# Fitting a helical minibinder to a bilin reductase

A site that mixes oily and charged surfaces poses a chemical problem: a binder must cover the hydrocarbon without stranding polar groups away from water or a partner. Here the target is 15,16-dihydrobiliverdin:ferredoxin oxidoreductase from Synechococcus sp., whose strands and helices present aliphatic and aromatic side chains alongside largely polar loops.

Target sequence: MFDPFLDQLHADITARGGTPAEVPDGLAECHSAKGASVIRSWLWQVPGFRRWRVTRLDAGESLQVLNSVAYPDYGFDHPLMGVDLLWFGARQKLVAVLDFQPLVQNEAYFDRYFDGLKALNRQFPDLNGEETMRSFDPNQYFSSWLLFCRGGAEQAQTSLPPAFSAFLKAYWALHDAAKNNPATIAADEVKRLQENYDVYSAERDPAHGLFTSHFGKNWSDQFLHEFLFPASGQS

The starting binder has 80 residues and three helices.

Starting sequence: MTLNELVDKLYDAFEEVVDRNSEEAAELFEEKVNDIIESVGGDDEDSDDFQIIIFLLAAMFFQIFFMLDARRRRRRRRRR

Co-folded model of the target and the binder:
């Protein structure tokens, strides 16, 4: 399902001069014992970005996942890029989120960086619903214009592919424009806000606590704190 | 339990709670994930693979609840 999306993302990254970075041992690739599923994870060194992580889960007809988060260099105060694509083949259901993840929740910041995503939110009505209205939680790292879909095969095959392509183009355009438009949030504050996103996200994942209490395994701690949200593990 | 059955249980748990009040959704979903984990724990050959999949899916679904909670609070303040 999502291999074409992964290929497009990685083609964009490499066209921008991105190169592979080392993923911690045991986290780059995980094969099921019965060979039914594969989880692959990448870190990319991309000019302008301090971290770009990508995870692909392929469990055939059961489950397809593509997840990615991009963290700009601290000299840029523009949003993170957030991608969550899930396909449930037995149910024929799509759950998809595409967002420019804001560092702060204020109108000047939104006016500065969100014209592109606002336009996409209007362009793709299957992916915008009234559920994507603006948030007022100052600690939340999600925008009111994120593309959100809880749909079926039609959305996955017809709406999502052009939306994903347009989303990537809009994010690269946002980044390119930011090269010529100096940040208004100081680099040390950008660092704090980006690190707090990792802490924020890890704290709101009770599944980690459930796995630890039942399994006592360090894999989920490792993946959460070393790959997904590395600043949460350094605290 | 098969991988299809595991994934279907997680999706069904998400669908059952996703439209509820966000506090209730998070509490109910956590309970359902706990029950699913308990149902998996007796099969050592698959348990590590299932742990990874459960963890990844649950993390993604909880993130969606953050979005829905914030949206619901905004809707109440604006009142139709």
């Amino acid at each position: 399902m999502f291999d074409p999306f992964l290929d497009q993302l990685h083609a964009d990254i490499t066209a921008r001069g991105g190169t592979p970075a080392e993923v911690p041992d045991g986290l780059a690739e995980c094969h099921s014992a019965k060979g039914a599923s594969v989880i692959r994870s990448w870190l990319w060194q991309v000019p302008g970005f301090r971290r770009w992580r990508v995870t692909r889960l392929d469990a055939g007809e059961s489950l397809q996942v593509l997840n990615s988060v991009a963290y700009p260099d601290y000299g840029f105060d523009h949003p993170l890029m957030g991608v969550d694509l899930l396909w449930f083949g037995a149910r024929q259901k799509l759950v998809a989120v595409l967002d420019f993840q804001p560092l702060v929740q204020n109108e000047a910041y939104f006016d500065r960086y969100f014209d592109g995503l606002k336009a996409l939110n209007r362009q793709f009505p299957d992916l915008n619903g009234e559920e994507t209205m603006r948030s007022f939680d100052p600690n939340q790292y999600f925008s009111s214009w994120l593309l959100f879909c809880r749909g079926g095969a039609e959305q996955a095959q017809t709406s999502l592919p052009p939306a994903f392509s347009a989303f990537l183009k809009a994010y690269w355009a946002l980044h390119d424009a930011a090269k010529n438009n100096p940040a208004t949030i100081a680099a040390d504050e950008v660092k704090r806000l980006q690190e707090n996103y990792d802490v924020y996200s890890a704290e709101r994942d009770p599944a980690h606590g459930l796995f630890t209490s039942h399994f006592g395994k360090n894999w989920s701690d490792q993946f959460l704190h070393e790959f997904l949200f590395p600043a949460s593990g350094q605290s | 339990m098969t991988l299809n059955e595991l994934v279907d249980k997680l999706y069904d748990a998400f669908e059952e709670v996703v439209d509820r009040n966000s506090e209730e959704a998070a509490e109910l979903f956590e309970e359902k994930v706990n029950d699913i984990i308990e149902s998996v724990g007796g099969d050592d050959e698959d348990s590590d693979d299932f742990q990874i999949i459960i963890f990844l899916l649950a993390a993604m679904f909880f993130q969606i609840f953050f979005m829905l909670d914030a949206r619901r609070r905004r809707r109440r303040r604006r009142r139709r």

Every complex described here is a computed model, and every binding outcome is a prediction drawn from such models, not a measurement. Each variant is made from the best design so far, called the parent, and compared with it. Edited positions always belong to the binder.

## 1. Position 77

With proline in place of Arg77, predicted binding holds steady. Neither residue makes a lasting contact with the target. Proline usually disrupts helices, but this one sits at the end of the third helix, where a distortion probably costs little. The parent stays as it is.

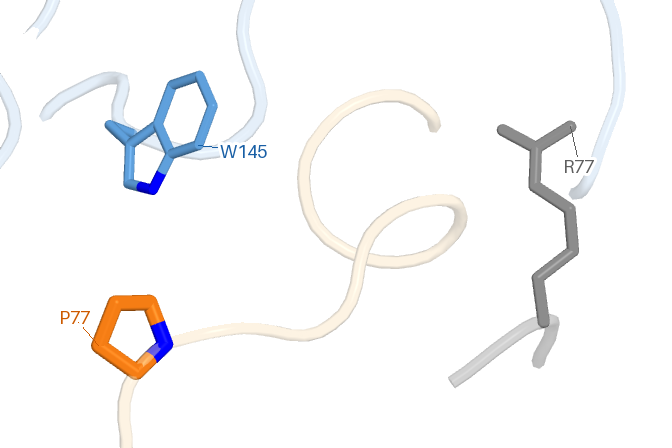
Proline in place of Arg77 near target Trp145, with the old side chain gray, the new one orange and target residues blue. Here and below, any dashes link polar atoms that lie close in one sampled model; only those that persist from model to model count as bonds in the text.

## 2. Positions 14, 15 and 74

In this binder, arginine in place of Phe14, alanine in place of Glu15 and glutamine in place of Arg74 sharply reduce predicted binding. In the parent's first helix, Phe14 rests against target Val95 and Glu15 forms a salt bridge with target Arg150, while Arg74 in the third helix only grazes the target.

The variant cannot be placed reliably, so its contacts are unknown. Losing both a hydrophobic contact and a charge pair is a plausible cause, but no edit can be singled out. All are dropped.

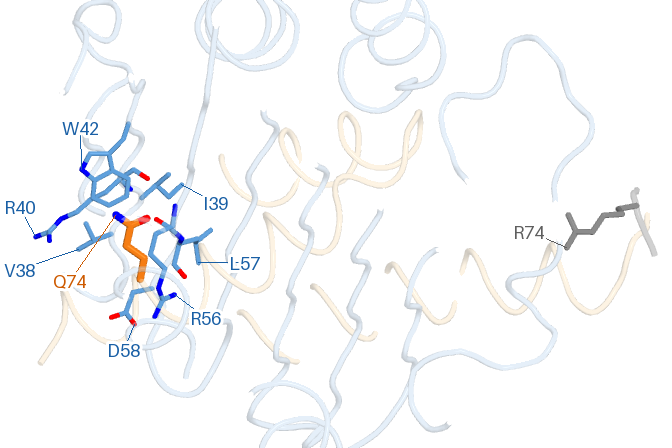
Glutamine in place of Arg74, with the variant overlaid on the parent's pose and target residues including Ile39, Trp42 and Leu57.

## 3. Positions 52, 74 and 75

If the binder takes methionine in place of Ile52, glycine in place of Arg74 and lysine in place of Arg75, its complex is predicted to form more readily. All three lie in the third helix. Met52 keeps isoleucine's contacts with target Cys30 and Ile39, though not Trp219. Gly74 makes a backbone hydrogen bond to target Ser144, which arginine only brushes, while Lys75 gives up a hydrogen bond to the backbone of target Glu130.

The new bond or methionine's flexibility may outweigh the losses, but the credit belongs to the set. This variant becomes the parent.

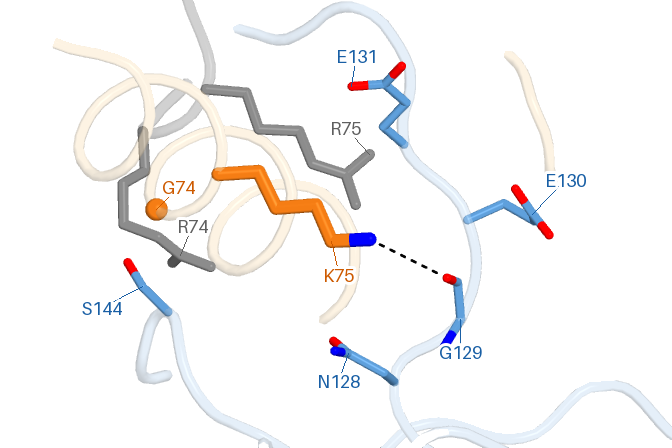
Glycine in place of Arg74 and lysine in place of Arg75, with target Asn128, Glu130, Glu131 and Ser144.

## 4. Position 51

What leucine in place of Gln51 does to predicted binding is weaken it. Both side chains lie against target Phe211 and Phe215, so the greasier residue finds no new partner. Elsewhere, binder Glu38 loses target His214 and binder Leu57 loses target Phe88, although other contacts appear. Leucine's branched shape may shift how the helices sit. Gln51 stays.

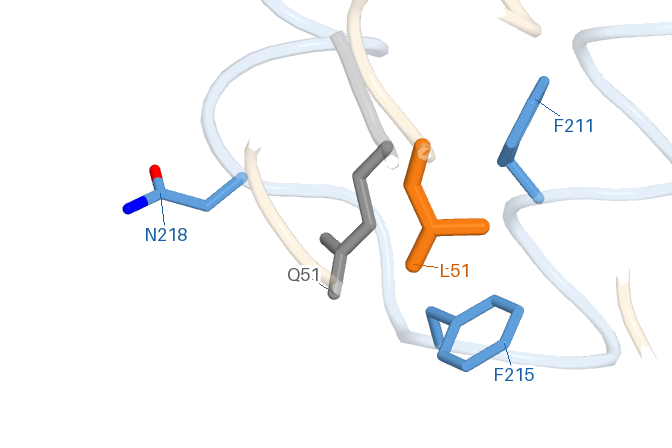
Leucine in place of Gln51, with target Phe211, Phe215 and Asn218.

## 5. Position 8

The change to asparagine in place of Asp8 is neutral for predicted binding. This first-helix residue still touches target Arg91, but the uncharged amide cannot keep the salt bridge. That bridge may be dispensable because binder Asp12 also pairs with the same arginine. The parent keeps Asp8.

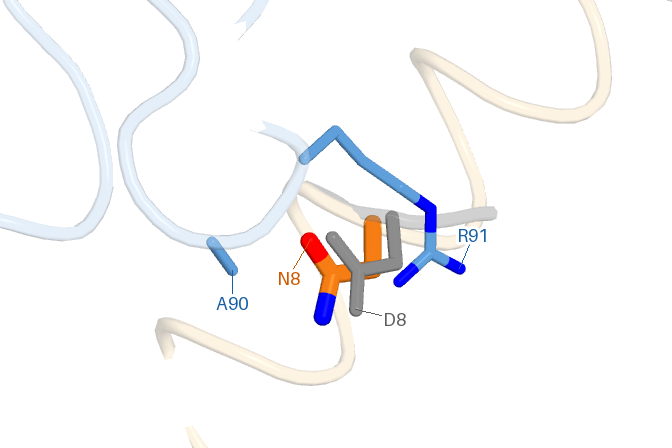
Asparagine in place of Asp8, with target Ala90 and Arg91.

## 6. Position 54

Modeling phenylalanine in place of Ile54 suggests poorer binding to the target. Either residue reaches from the third helix to target Phe211, so the contacts do not explain the decline. The larger, rigid ring may simply fit less comfortably. Ile54 is retained.

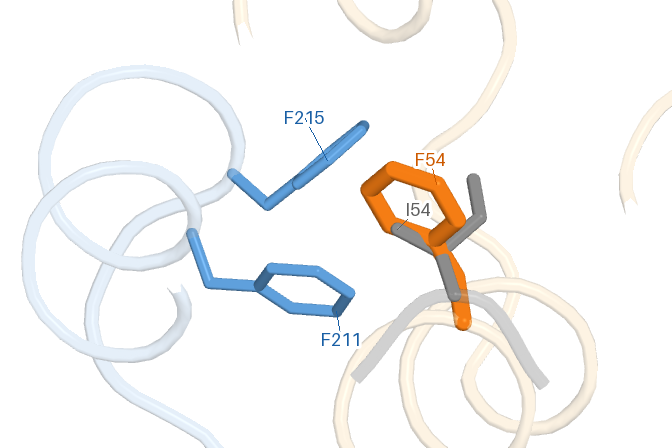
Phenylalanine in place of Ile54, with target Phe211 and Phe215.

## 7. Position 49

With leucine in place of Asp49, predicted binding improves. Early in the third helix, aspartate hydrogen-bonds to target Ser32 and the backbone of Ala33. Leucine gives up those bonds, stays against the serine and reaches target Cys30 and Ile39. Nearby, binder Asp46 takes over the bond to target Ala33 while losing its salt bridge to target Lys34.

Covering this nonpolar patch probably pays better than holding a carboxylate beside it, since charged groups are costly to pull out of water. Leu49 is carried forward.

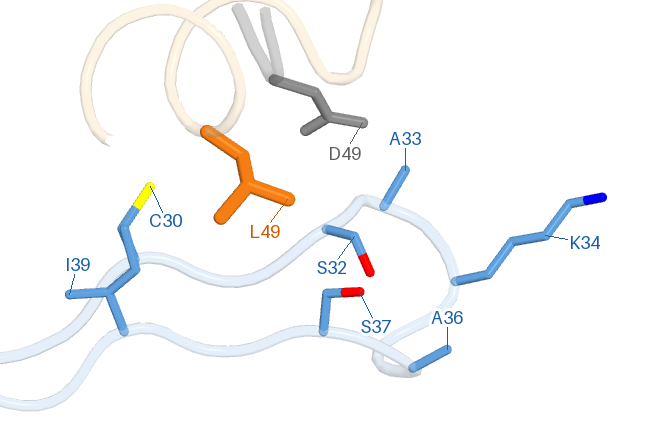
Leucine in place of Asp49, with target Cys30, Ser32, Ala33, Lys34 and Ile39.

## 8. Position 55

In this binder, methionine in place of Phe55 does not appreciably alter predicted binding. Methionine keeps the ring's contacts with target Ala207, His208, Phe211, Ser220 and Leu224, but misses Trp219 and Phe223. A flexible hydrophobic chain seems to fill enough of this pocket, and contacts gained elsewhere may compensate. Phe55 remains.

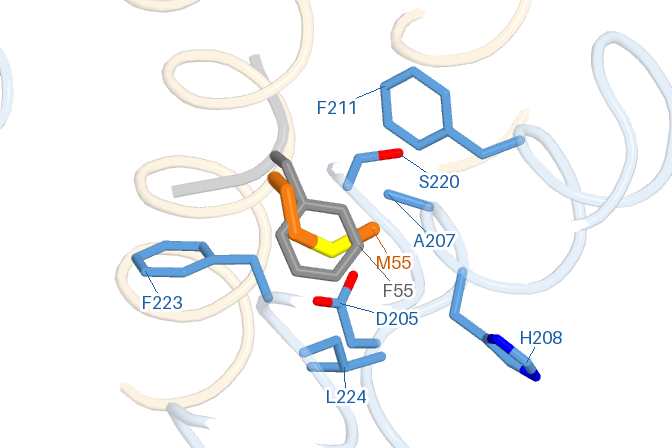
Methionine in place of Phe55, with target His208, Phe211, Phe223 and Leu224.

## 9. Positions 21, 66 and 78

If the binder takes glycine in place of Asn21, glutamine in place of Phe66 and lysine in place of Arg78, its complex is expected to form less readily. Loop positions 21 and 78 have no stable target contact before or after. In the third helix, Phe66 leans on target Arg204, whereas Gln66 only skims that residue and target Gln140, Phe142 and Tyr200.

The lost packing could matter, as could a loop loosened by glycine, but the effects cannot be separated. The parent is unchanged.

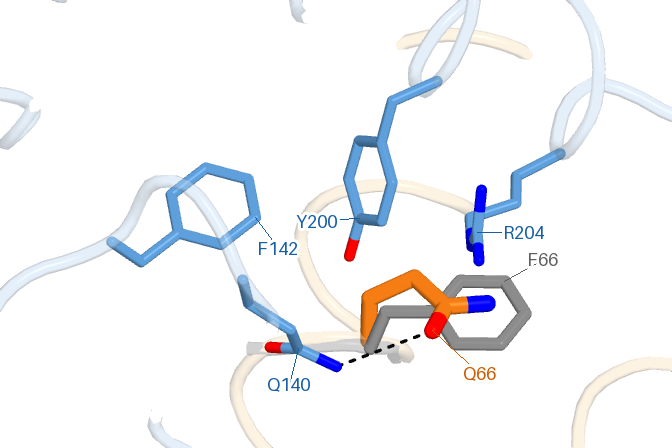
Glutamine in place of Phe66, with target Gln140, Phe142, Tyr200 and Arg204.

## 10. Positions 37, 54 and 71

What lysine in place of Ile37, leucine in place of Ile54 and lysine in place of Arg71 do to predicted binding is weaken it greatly. Ile37, in the second helix, nestles among target Leu210, Phe211, His214 and Phe215; lysine retains only Phe211 and His214. Leu54 still meets target Phe211. Lys71 keeps arginine's partner, target Leu146, and adds hydrogen bonds to its backbone and to target Asn128.

Placing a charge on the oily patch around position 37 is a likely cost, though it is not tested alone. None of the edits is kept.

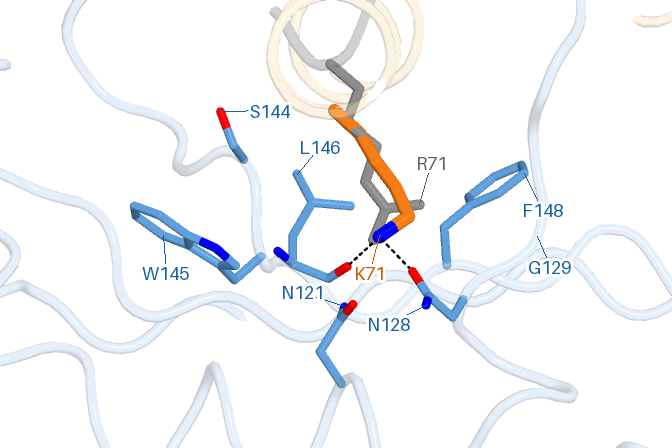
Lysine in place of Arg71, with target Asn128, Leu146 and Phe148.

## 11. Positions 8, 66 and 71

The combination of asparagine in place of Asp8, glutamine in place of Phe66 and lysine in place of Arg71 helps predicted binding. Asn8 trades the salt bridge with target Arg91 for simple contact. Gln66 leaves target Arg204 to hydrogen-bond with Ser135 and lie against Phe142. Lys71 hydrogen-bonds to target Asn128 and touches Phe148 as well as Leu146. Binder Val18, Asn21 and Glu23 also engage the target loop at Met133 and Arg134.

Each edit has already appeared in a neutral or poorer variant, so context evidently matters. Here Asn21 and Ile37 are intact, which may let the new polar contacts pay off. All three edits enter the parent.

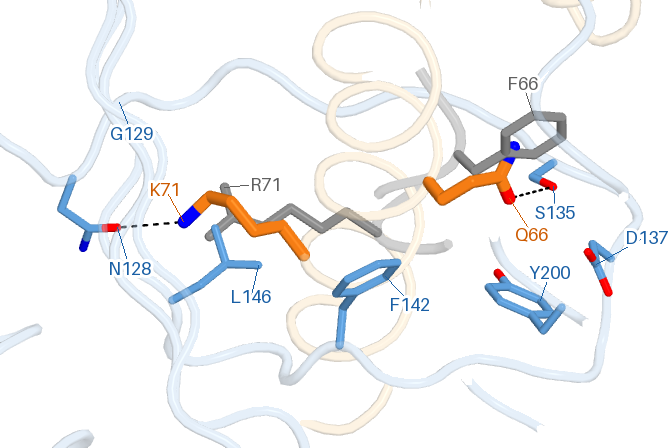
Lysine in place of Arg71 and glutamine in place of Phe66, with target Asn128, Ser135, Phe142 and Leu146.

## 12. Position 45

Modeling leucine in place of Glu45 suggests much poorer binding to the target. This loop residue switches from target Ala33 to Phe215. Meanwhile, binder Ile37 loses target Leu210 and Phe211, and binder Glu15 loses its salt bridge to target Arg150. The new hydrophobic contact may draw the binder out of a better arrangement. Glu45 stays.

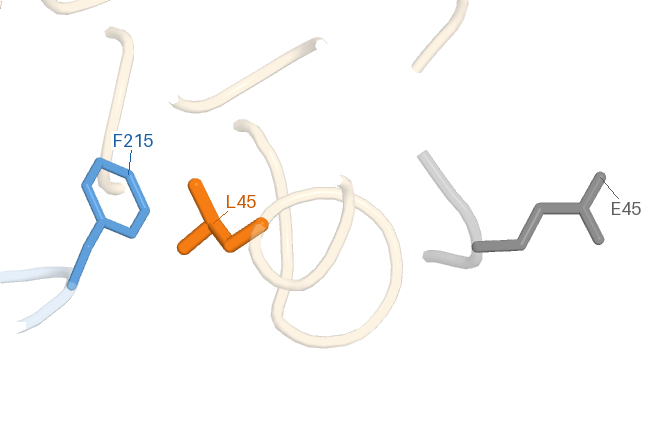
Leucine in place of Glu45, with target Phe215.

## 13. Position 59

With isoleucine in place of Ala59, computed binding is about the same. Alanine, midway along the third helix, scarcely reaches target Asp205, while isoleucine presses against it. Hydrocarbon beside a carboxylate probably earns little, and some contacts elsewhere disappear. The parent keeps Ala59.

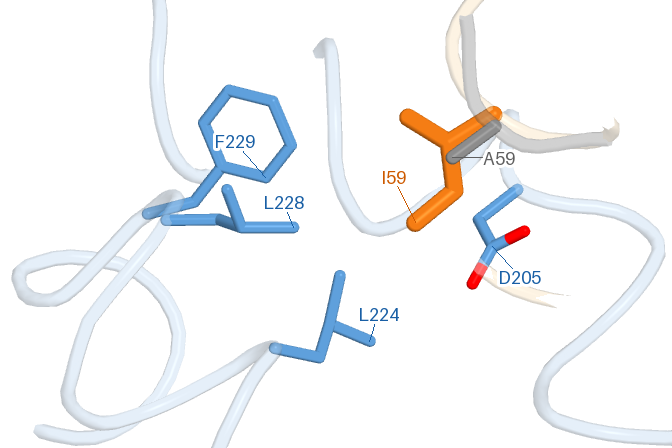
Isoleucine in place of Ala59, with target Asp205, Leu224, Leu228 and Phe229.

## 14. Position 14

In this binder, glutamine in place of Phe14 reduces predicted binding. The ring's contact with target Val95 vanishes, and glutamine only brushes target Arg150, which also loses its salt bridge to binder Asp19. This single edit suggests that the position needs nonpolar bulk, consistent with the earlier variant carrying arginine here. Phe14 is retained.

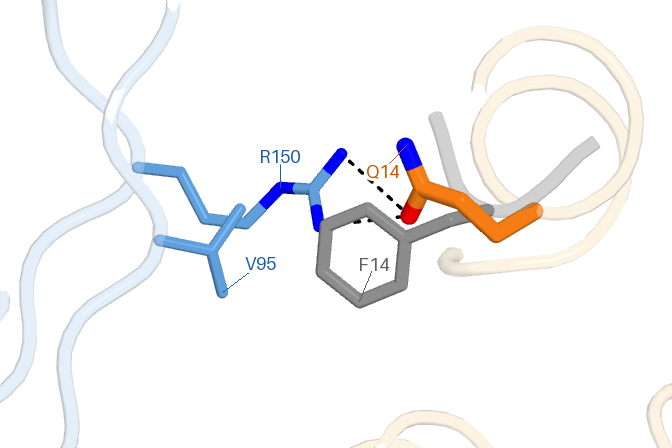
Glutamine in place of Phe14, with target Val95 and Arg150.

## 15. Positions 4, 15 and 52

If the binder takes phenylalanine in place of Asn4, aspartate in place of Glu15 and phenylalanine in place of Met52, its complex is predicted to form far less readily. Phe4 exchanges a hydrogen bond to target Ser62 for contact with Ala90. Asp15 keeps the charge but loses the bridge to target Arg150, perhaps because it is shorter. Phe52 adds target Cys30 and Phe223 to methionine's current partners, Ile39 and Trp219.

Lost polar bonds or crowding by the rings could be responsible. The set is discarded.

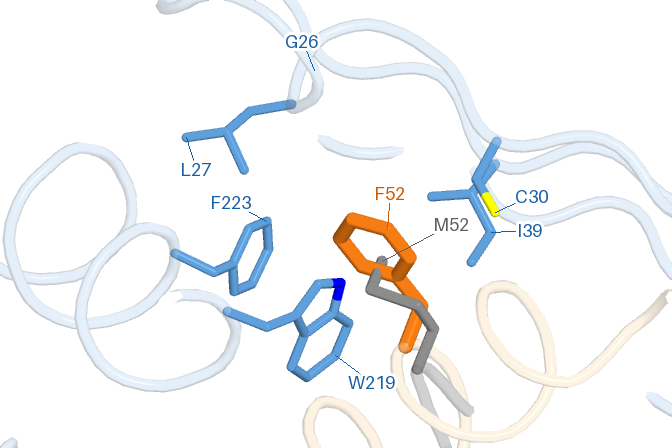
Phenylalanine in place of Met52, with target Cys30, Ile39, Trp219 and Phe223.

## What this target wants from a binder

The best design is variant 11, predicted to bind far better than the start. It carries the new residues Asn8, Leu49, Met52, Gln66, Lys71, Gly74 and Lys75.

Final sequence: MTLNELVNKLYDAFEEVVDRNSEEAAELFEEKVNDIIESVGGDDEDSDLFQMIIFLLAAMFFQIFQMLDAKRRGKRRRRR

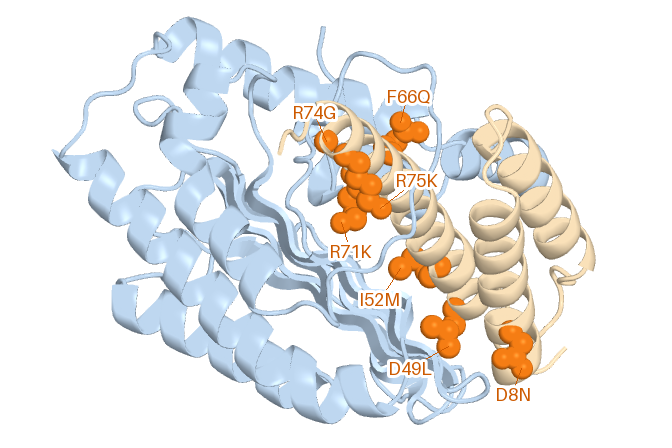
The whole final complex, with the target pale blue, the binder pale orange and side chains that differ from the start as orange spheres.

The predictions favor a hydrophobic core of well-fitted side chains. Binder Leu49 and Met52 cover the patch around target Ile39, binder Ile37, Ile54 and Phe55 gather around target Phe211, and binder Phe14 covers target Val95. Position 55 accepts methionine about as well as phenylalanine.

Around that core, the models favor polar partners: binder Asn4 for target Ser62, acids at binder positions 15 and 19 for target Arg150, and binder Asp12 for target Arg91, with the charge at position 8 optional. Binder Gln66 and Lys71 hydrogen-bond to target Ser135 and Asn128, although they, like the edits at 52, 74 and 75, are supported only in combination.

The predictions argue against a polar residue at binder position 14, phenylalanine at 54, and leucine in place of Glu45 or Gln51. Less directly, they disfavor a charge at 37 and shortening or removing the acid at 15. Added hydrocarbon is favored at position 49, where it reaches new nonpolar surface, but an oily neighbor alone is no guarantee of a predicted gain.